Editing a nanobody against a Streptomycetaceae peptidase

The target is a peptidase from Streptomycetaceae, possibly just one domain of it.

Target sequence: MSEAAETAETAETAEAGGISASRVYYTTSEKTTKVRSGPSTSHRLVRTLPKHSAVNIGCQCDGEKVSGPYGTSKIWDRIAPGQYIPDAYVHTGSDGYVAPRC

Starting nanobody, numbered sequentially along the chain: QVQLQESGGGLVQAGGSLRLSCAASGRTISNYEMGWYRQAPGKEREFVATIIPSGSTFYADSVKGRFTISRDNAKNTVYLQMNSLKPEDTAVYYCAAVDTDGDDYTGDDDVPFYWGQGTQVTVSS

Folding the sequences together gives this model.
Amino acid sequence: MSEAAETAETAETAEAGGISASRVYYTTSEKTTKVRSGPSTSHRLVRTLPKHSAVNIGCQCDGEKVSGPYGTSKIWDRIAPGQYIPDAYVHTGSDGYVAPRC
Amino acid sequence: QVQLQESGGGLVQAGGSLRLSCAASGRTISNYEMGWYRQAPGKEREFVATIIPSGSTFYADSVKGRFTISRDNAKNTVYLQMNSLKPEDTAVYYCAAVDTDGDDYTGDDDVPFYWGQGTQVTVSS
Repeated sequence: MSEAAETAETAETAEAGGISASRVYYTTSEKTTKVRSGPSTSHRLVRTLPKHSAVNIGCQCDGEKVSGPYGTSKIWDRIAPGQYIPDAYVHTGSDGYVAPRC
Repeated sequence: QVQLQESGGGLVQAGGSLRLSCAASGRTISNYEMGWYRQAPGKEREFVATIIPSGSTFYADSVKGRFTISRDNAKNTVYLQMNSLKPEDTAVYYCAAVDTDGDDYTGDDDVPFYWGQGTQVTVSS
């Protein structure tokens, strides 16, 4: 534990070297997060994430503008094939892209 | 309010199989998103599998091809068939239920999760 940077801190350190598709990020602790089949709230619901869920962001794309706990954004995060969440619900430490564009 | 009780956990050697059951009571689960989550000591709870009312299933990458979620609405029960078990699958496994109210455009995402008490799965190397 002395290095303290096991998974989350190491992932943030790797982010300084560029966009990382395998970094772990967390969804908001304030609300659950709906996972959609595409980058809009009009796409089919796939599943629901508990508050403060760990996710990997494989890629990010533009979609429906969503207001959430981290502001308003058109960025959507693909967390698995066919699974998208609004970046406004994800704590990335950045207002921009942190992963490759889809 | 739905209550969930997991069973079927235990000790198994690597490469083995287990089937977990999640018996639901208080509500019929046919309109609920049902899922399995797991938590290893010192780690955060992670998603394993989910099945939504339409019957579509979704899996964490670490379990794809090895685990299968299924539902028996007549028994009000959800199952997780776990094959080709690995030591990293060792965890307490929790059943979860969510009333998702279908496709929801409103952005009101504060829905309650209902959790079981968990069942221990230990995979020895």

Every structure and binding outcome here is a computed prediction, and nothing has been measured.

Trial 1 changes V to D at position 111, in CDR3. The predicted effect on binding is neutral, so the starting design remains the reference, meaning the best design so far. Aspartate keeps the backbone hydrogen bond to target T32 and trades packing there for a salt bridge with target K34. The pose shifts and binder G107 loses its backbone hydrogen bond to target Y89, so gains and losses may cancel.

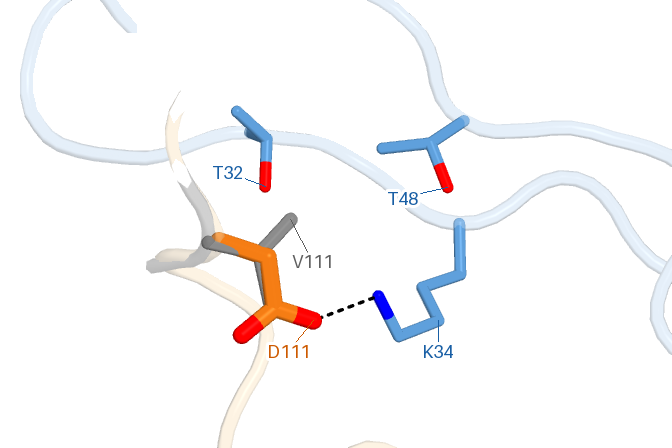
V to D at position 111, with the old side chain gray, the new one orange, and target T32, K34 and T48 blue. Here and below, any dashes link polar atoms that lie close in one sampled model; the text counts only contacts that most of the models share.

Trial 2 changes F to T at position 113, also in CDR3. Of the two designs, the reference is by far the better predicted binder. The phenylalanine ring lies against target T32, T48, L49 and P50, and with threonine the nanobody cannot be placed reliably. A short, polar side chain probably covers too little of this patch.

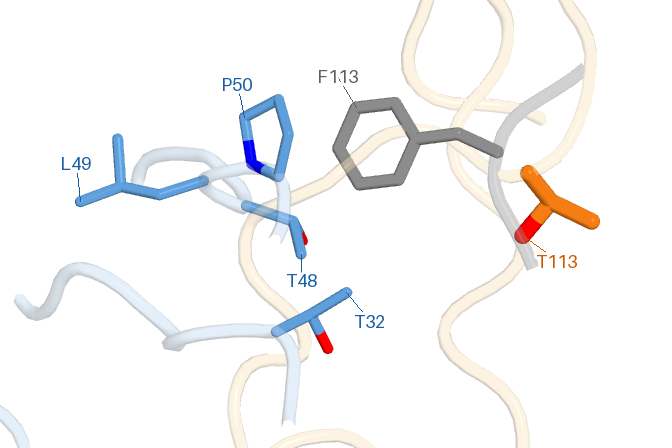
F to T at position 113, overlaid on the reference pose beside target T32, T48, L49 and P50.

Trial 3 tries F to M at position 113. The variant is predicted to perform on par with the reference and is not kept. Methionine retains only the packing on target P50. Read alongside threonine, this suggests that the position needs hydrophobic reach but can do without a ring.

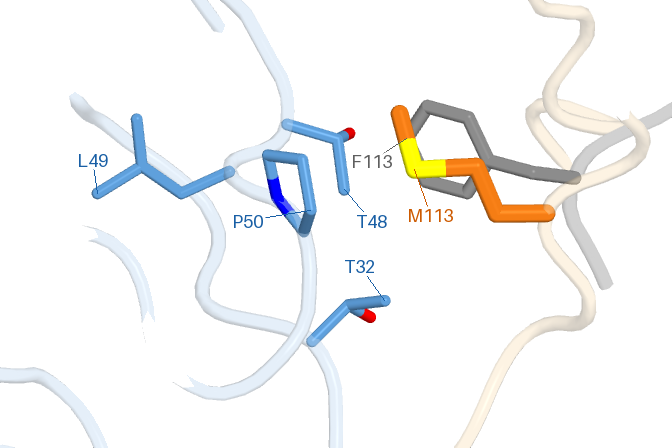
F to M at position 113, with target T32, T48, L49 and P50.

Trial 4 combines T to I at position 100, D to Y at position 103 and D to T at position 110, all in CDR3. Predicted binding is much weakened, and no dependable pose emerges. In the reference, binder T100 grazes target L45, binder D103 has no lasting contact, and binder D110 forms a salt bridge with target K51. Removing acids near a basic surface could hurt, but no single edit can be blamed.

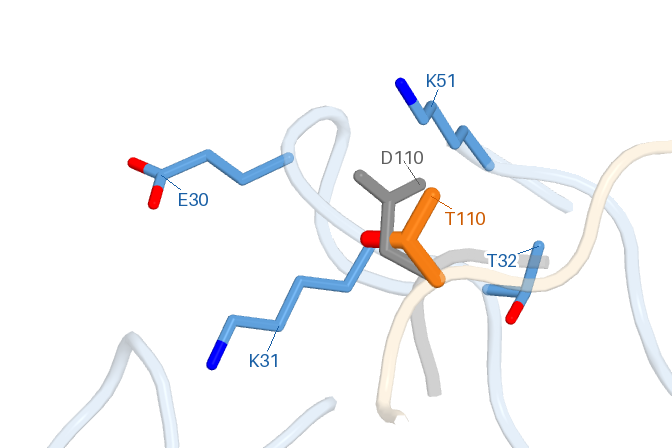
D to T at position 110, with target E30, K31, T32 and K51.

Trial 5 changes G to I at position 102, in CDR3. It comes out as a neutral change in predicted binding, and the reference stands. Glycine has no regular partner, while isoleucine makes a backbone hydrogen bond to target K34. The added side chain finds no packing, which may be why it brings no benefit.

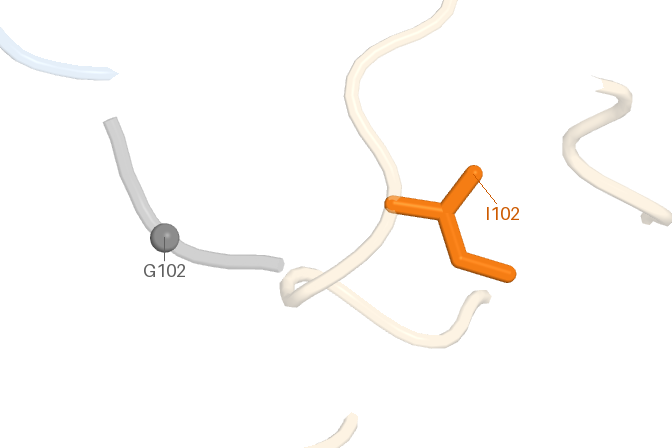
G to I at position 102, with the earlier binder overlaid on the new pose.

Trial 6 combines S to N at position 54, in CDR2, with T to K at position 106 and F to M at position 113, in CDR3. The predicted effect on binding is favorable, and all three edits enter the new reference. Positions 54 and 106 hold no steady contact before or after, and methionine keeps the part of the ring's footprint on target T48 and P50.

The gains appear elsewhere as the pose shifts. Binder F58 reaches target R47, and binder Y105 packs against target V66 and hydrogen bonds to the backbone of target K34, although binder G107 loses its bond to target Y89. Since methionine alone is neutral, the benefit probably involves at least one of the other edits, acting indirectly.

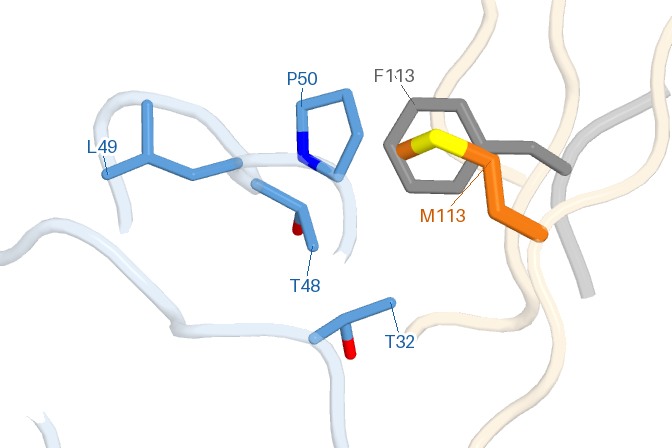
F to M at position 113, beside target T32, T48, L49 and P50.

Trial 7 changes T to I at position 50, in CDR2. Between this variant and the reference, the reference is the better predicted binder by a wide margin. Threonine rests against target R47, whereas isoleucine yields no trustworthy pose. Both are branched, so the extra bulk or the missing hydroxyl may be responsible.

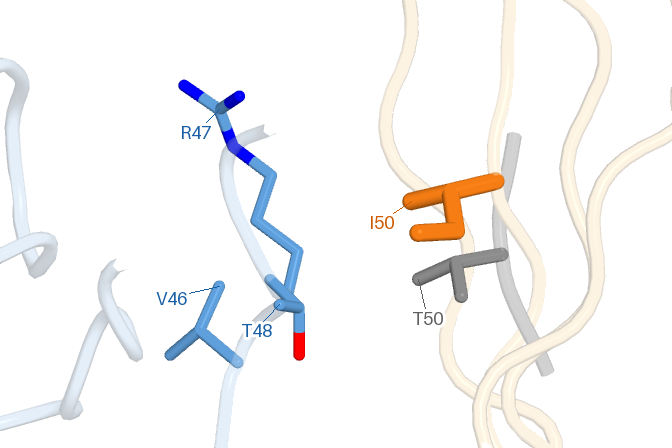
T to I at position 50, with target V46, R47 and T48.

Trial 8 changes K to T at position 106, restoring the starting residue. The variant is predicted to perform worse than the reference, so lysine stays. Threonine brushes target R36 and binder D110 gains packing on target K31, but in the shifted pose binder F58 leaves target R47 and Q83, and binder Y105 loses its bond to the target K34 backbone. Lysine thus contributes without a steady contact of its own, perhaps by influencing how the loop sits.

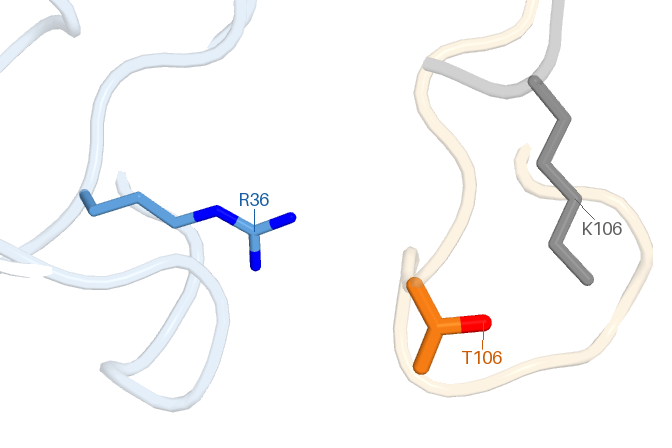
K to T at position 106 near target R36, with the earlier binder overlaid on the new pose.

Trial 9 makes three CDR3 edits: D to W at position 99, Y to I at position 105 and G to W at position 107. Predicted binding is weakened relative to the reference. Position 99 loses a light touch on target K34. Binder W107 gives up glycine's backbone bond to target K31, hydrogen bonds to target Y89, and takes over tyrosine's packing on target K34, T41, V66, P86 and Y89. Binder I105 makes just a backbone bond to target R36.

Filling the same patch with another ring is apparently not enough. Tyrosine's hydrogen bond to the target K34 backbone is gone, and the pose moves, separating binder F58 from target R47 and binder T100 from target L45, though binder D110 picks up target K31. The individual edits' effects cannot be separated.

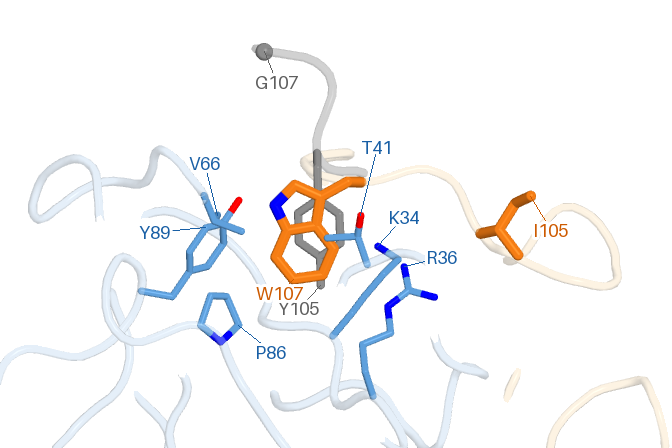
Y to I at position 105 and G to W at position 107, overlaid on the new pose with target K34, R36, T41, V66, P86 and Y89.

Trial 10 changes D to T at position 103, in CDR3. This is a setback for predicted binding. Neither residue holds on to the target, so direct contacts do not explain it. The cost may come from a shifted pose, in which binder F58 loses target R47 and Q83 and binder T100 loses target L45, even as binder Y105 gains a backbone bond to target R36 and binder M113 reaches target T32.

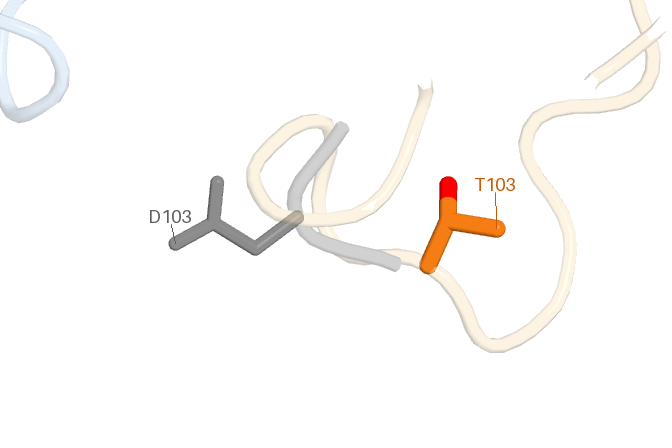
D to T at position 103, with the earlier binder overlaid on the new pose.

Trial 11 changes E to N at position 33, in CDR1. The predicted effect on binding is strongly unfavorable. Glutamate lies against target R47 and T48 and hydrogen bonds to both the backbone and side chain of T48. With asparagine the complex has no convincing arrangement, plausibly because the shorter, uncharged side chain cannot reproduce those bonds.

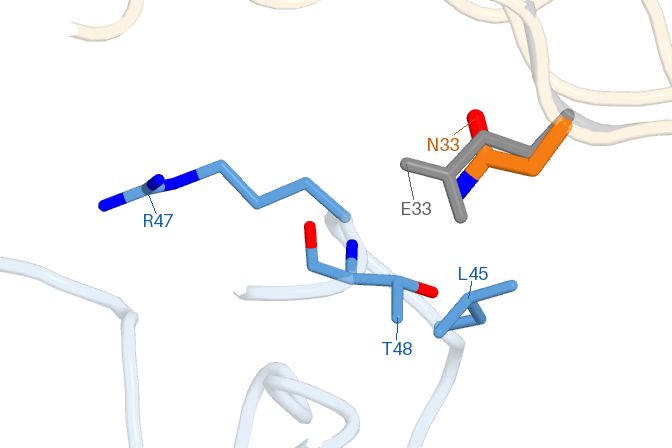
E to N at position 33, overlaid on the reference pose beside target L45, R47 and T48.

Trial 12 tries T to E at position 50. Of the two, the reference is expected to bind far better. An acid beside target R47 could in principle form a salt bridge, yet threonine's packing gives way to an uncertain pose. Since isoleucine also fares badly, limited room is a likelier explanation than polarity alone.

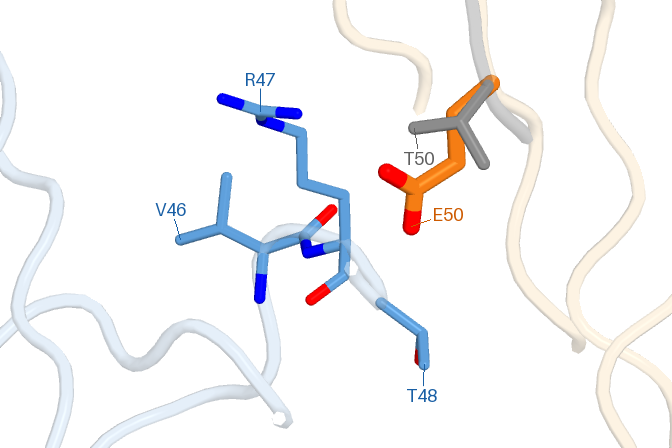
T to E at position 50, overlaid on the reference pose beside target V46, R47 and T48.

Trial 13 changes D to Q at position 110, in CDR3. The variant is predicted to bind about as well as the reference and is not carried forward. The pose shifts, the salt bridge to target K51 disappears, and glutamine finds no stable partner. That bridge seems dispensable here, as ion pairs often are when water competes for the charges.

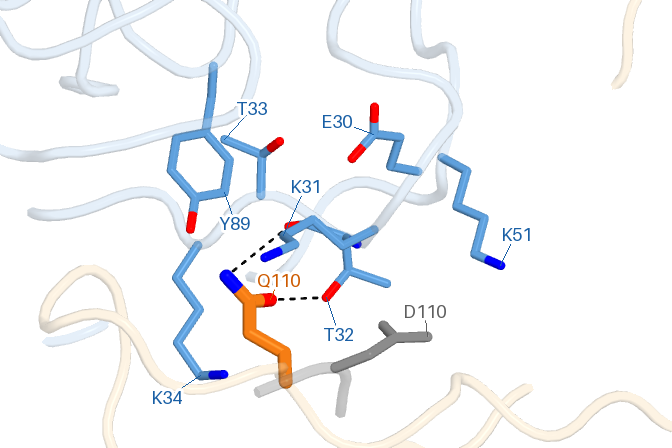
D to Q at position 110, with target residues including K31, K34 and K51.

Trial 14 changes F to V at position 58, in CDR2. Predicted binding improves, and the variant becomes the reference. Phenylalanine spans target V46, R47 and Q83, while valine touches only R47. The smaller side chain may let the nanobody settle more comfortably, since the pose adjusts and binder D110 gains packing on target K31.

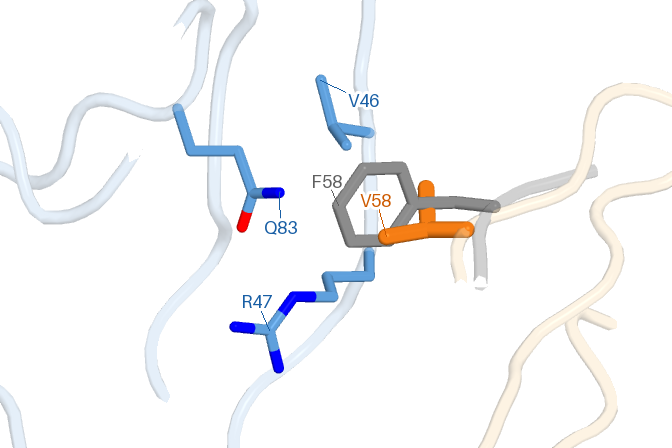
F to V at position 58, with target V46, R47 and Q83.

Trial 15 changes T to Y at position 100, in CDR3. This is an improvement in predicted binding, and tyrosine joins the reference. Where threonine only skims target L45, the longer aromatic side chain packs against it, a natural match for leucine. Binder D103 also gains a salt bridge with target R36, so some of the benefit may be indirect.

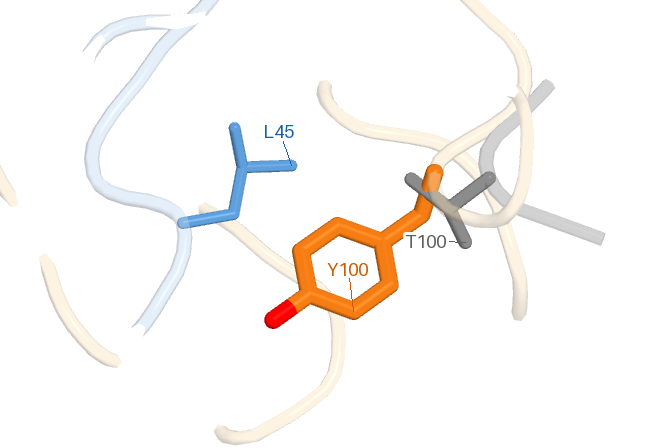
T to Y at position 100, with target L45.

Trial 16 changes V to F at position 58, putting the ring back. The predicted effect on binding is very unfavorable, so valine stays. The ring sits on target V46 instead of R47, binder D103 loses its salt bridge with target R36, and binder M113 comes off target T48. Bulk in CDR2 seems to interfere with how CDR3 meets the target.

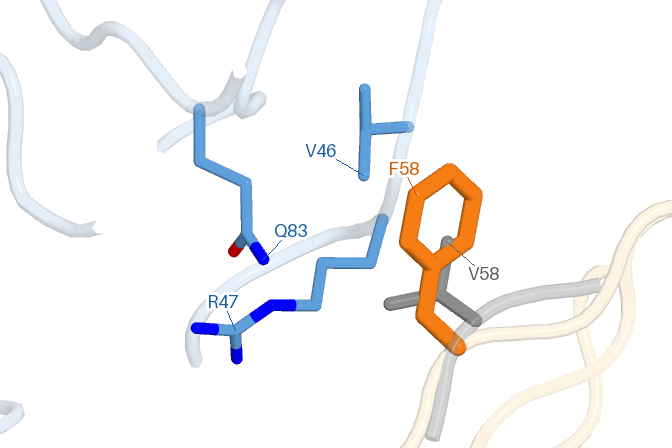
V to F at position 58, with target V46, R47 and Q83.

Trial 17 changes D to R at position 104, in CDR3. Neither design is clearly the better predicted binder, and the reference is retained. Aspartate packs against and hydrogen bonds to target T32, and its backbone bonds to target Y89. Arginine keeps none of this in the shifted pose, and the contacts do not explain why the loss is tolerated.

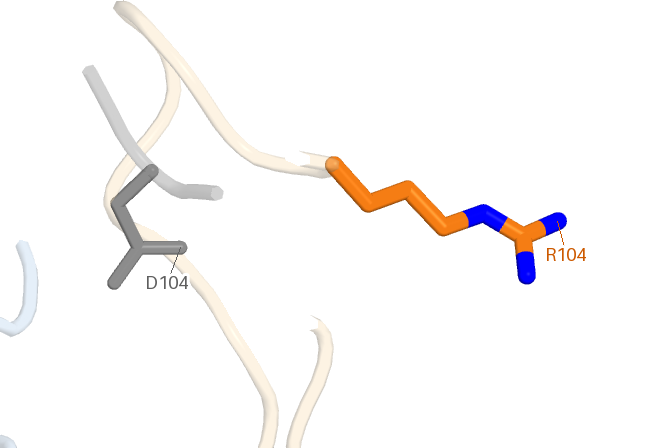
D to R at position 104, with the earlier binder overlaid on the new pose.

The best design overall comes from trial 15. It carries S to N at position 54, F to V at position 58, T to Y at position 100, T to K at position 106 and F to M at position 113. It is predicted to bind far better than the start, and its interface is modelled with confidence.

Final sequence: QVQLQESGGGLVQAGGSLRLSCAASGRTISNYEMGWYRQAPGKEREFVATIIPNGSTVYADSVKGRFTISRDNAKNTVYLQMNSLKPEDTAVYYCAAVDYDGDDYKGDDDVPMYWGQGTQVTVSS

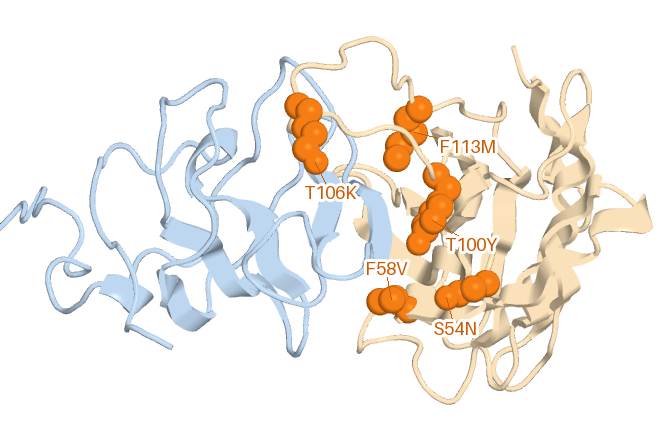
The whole final complex, with the target pale blue, the binder pale orange and side chains that differ from the start as orange spheres.

For this target, the predictions favor a binder that fits closely along the target stretch from L45 to P50. On the binder, that means glutamate at position 33 to hydrogen bond with target T48, compact threonine and valine at positions 50 and 58 against target R47, tyrosine at position 100 on target L45, and a sizeable hydrophobic residue, methionine or phenylalanine, at position 113 on target P50. Binder framework residues Y37, R45, F47 and W115 also line this stretch, though no trial tests them.

Elsewhere in CDR3, the predictions favor keeping binder K106 and D103, which matter even when they lack steady contacts, and probably binder Y105 against target K34, T41, P86 and Y89, although it is never edited alone. Binder positions 102, 104, 110 and 111 each tolerate the single edit tried. The predictions argue against larger side chains at position 50, phenylalanine at position 58, a shorter neutral residue at position 33 and a small polar one at position 113.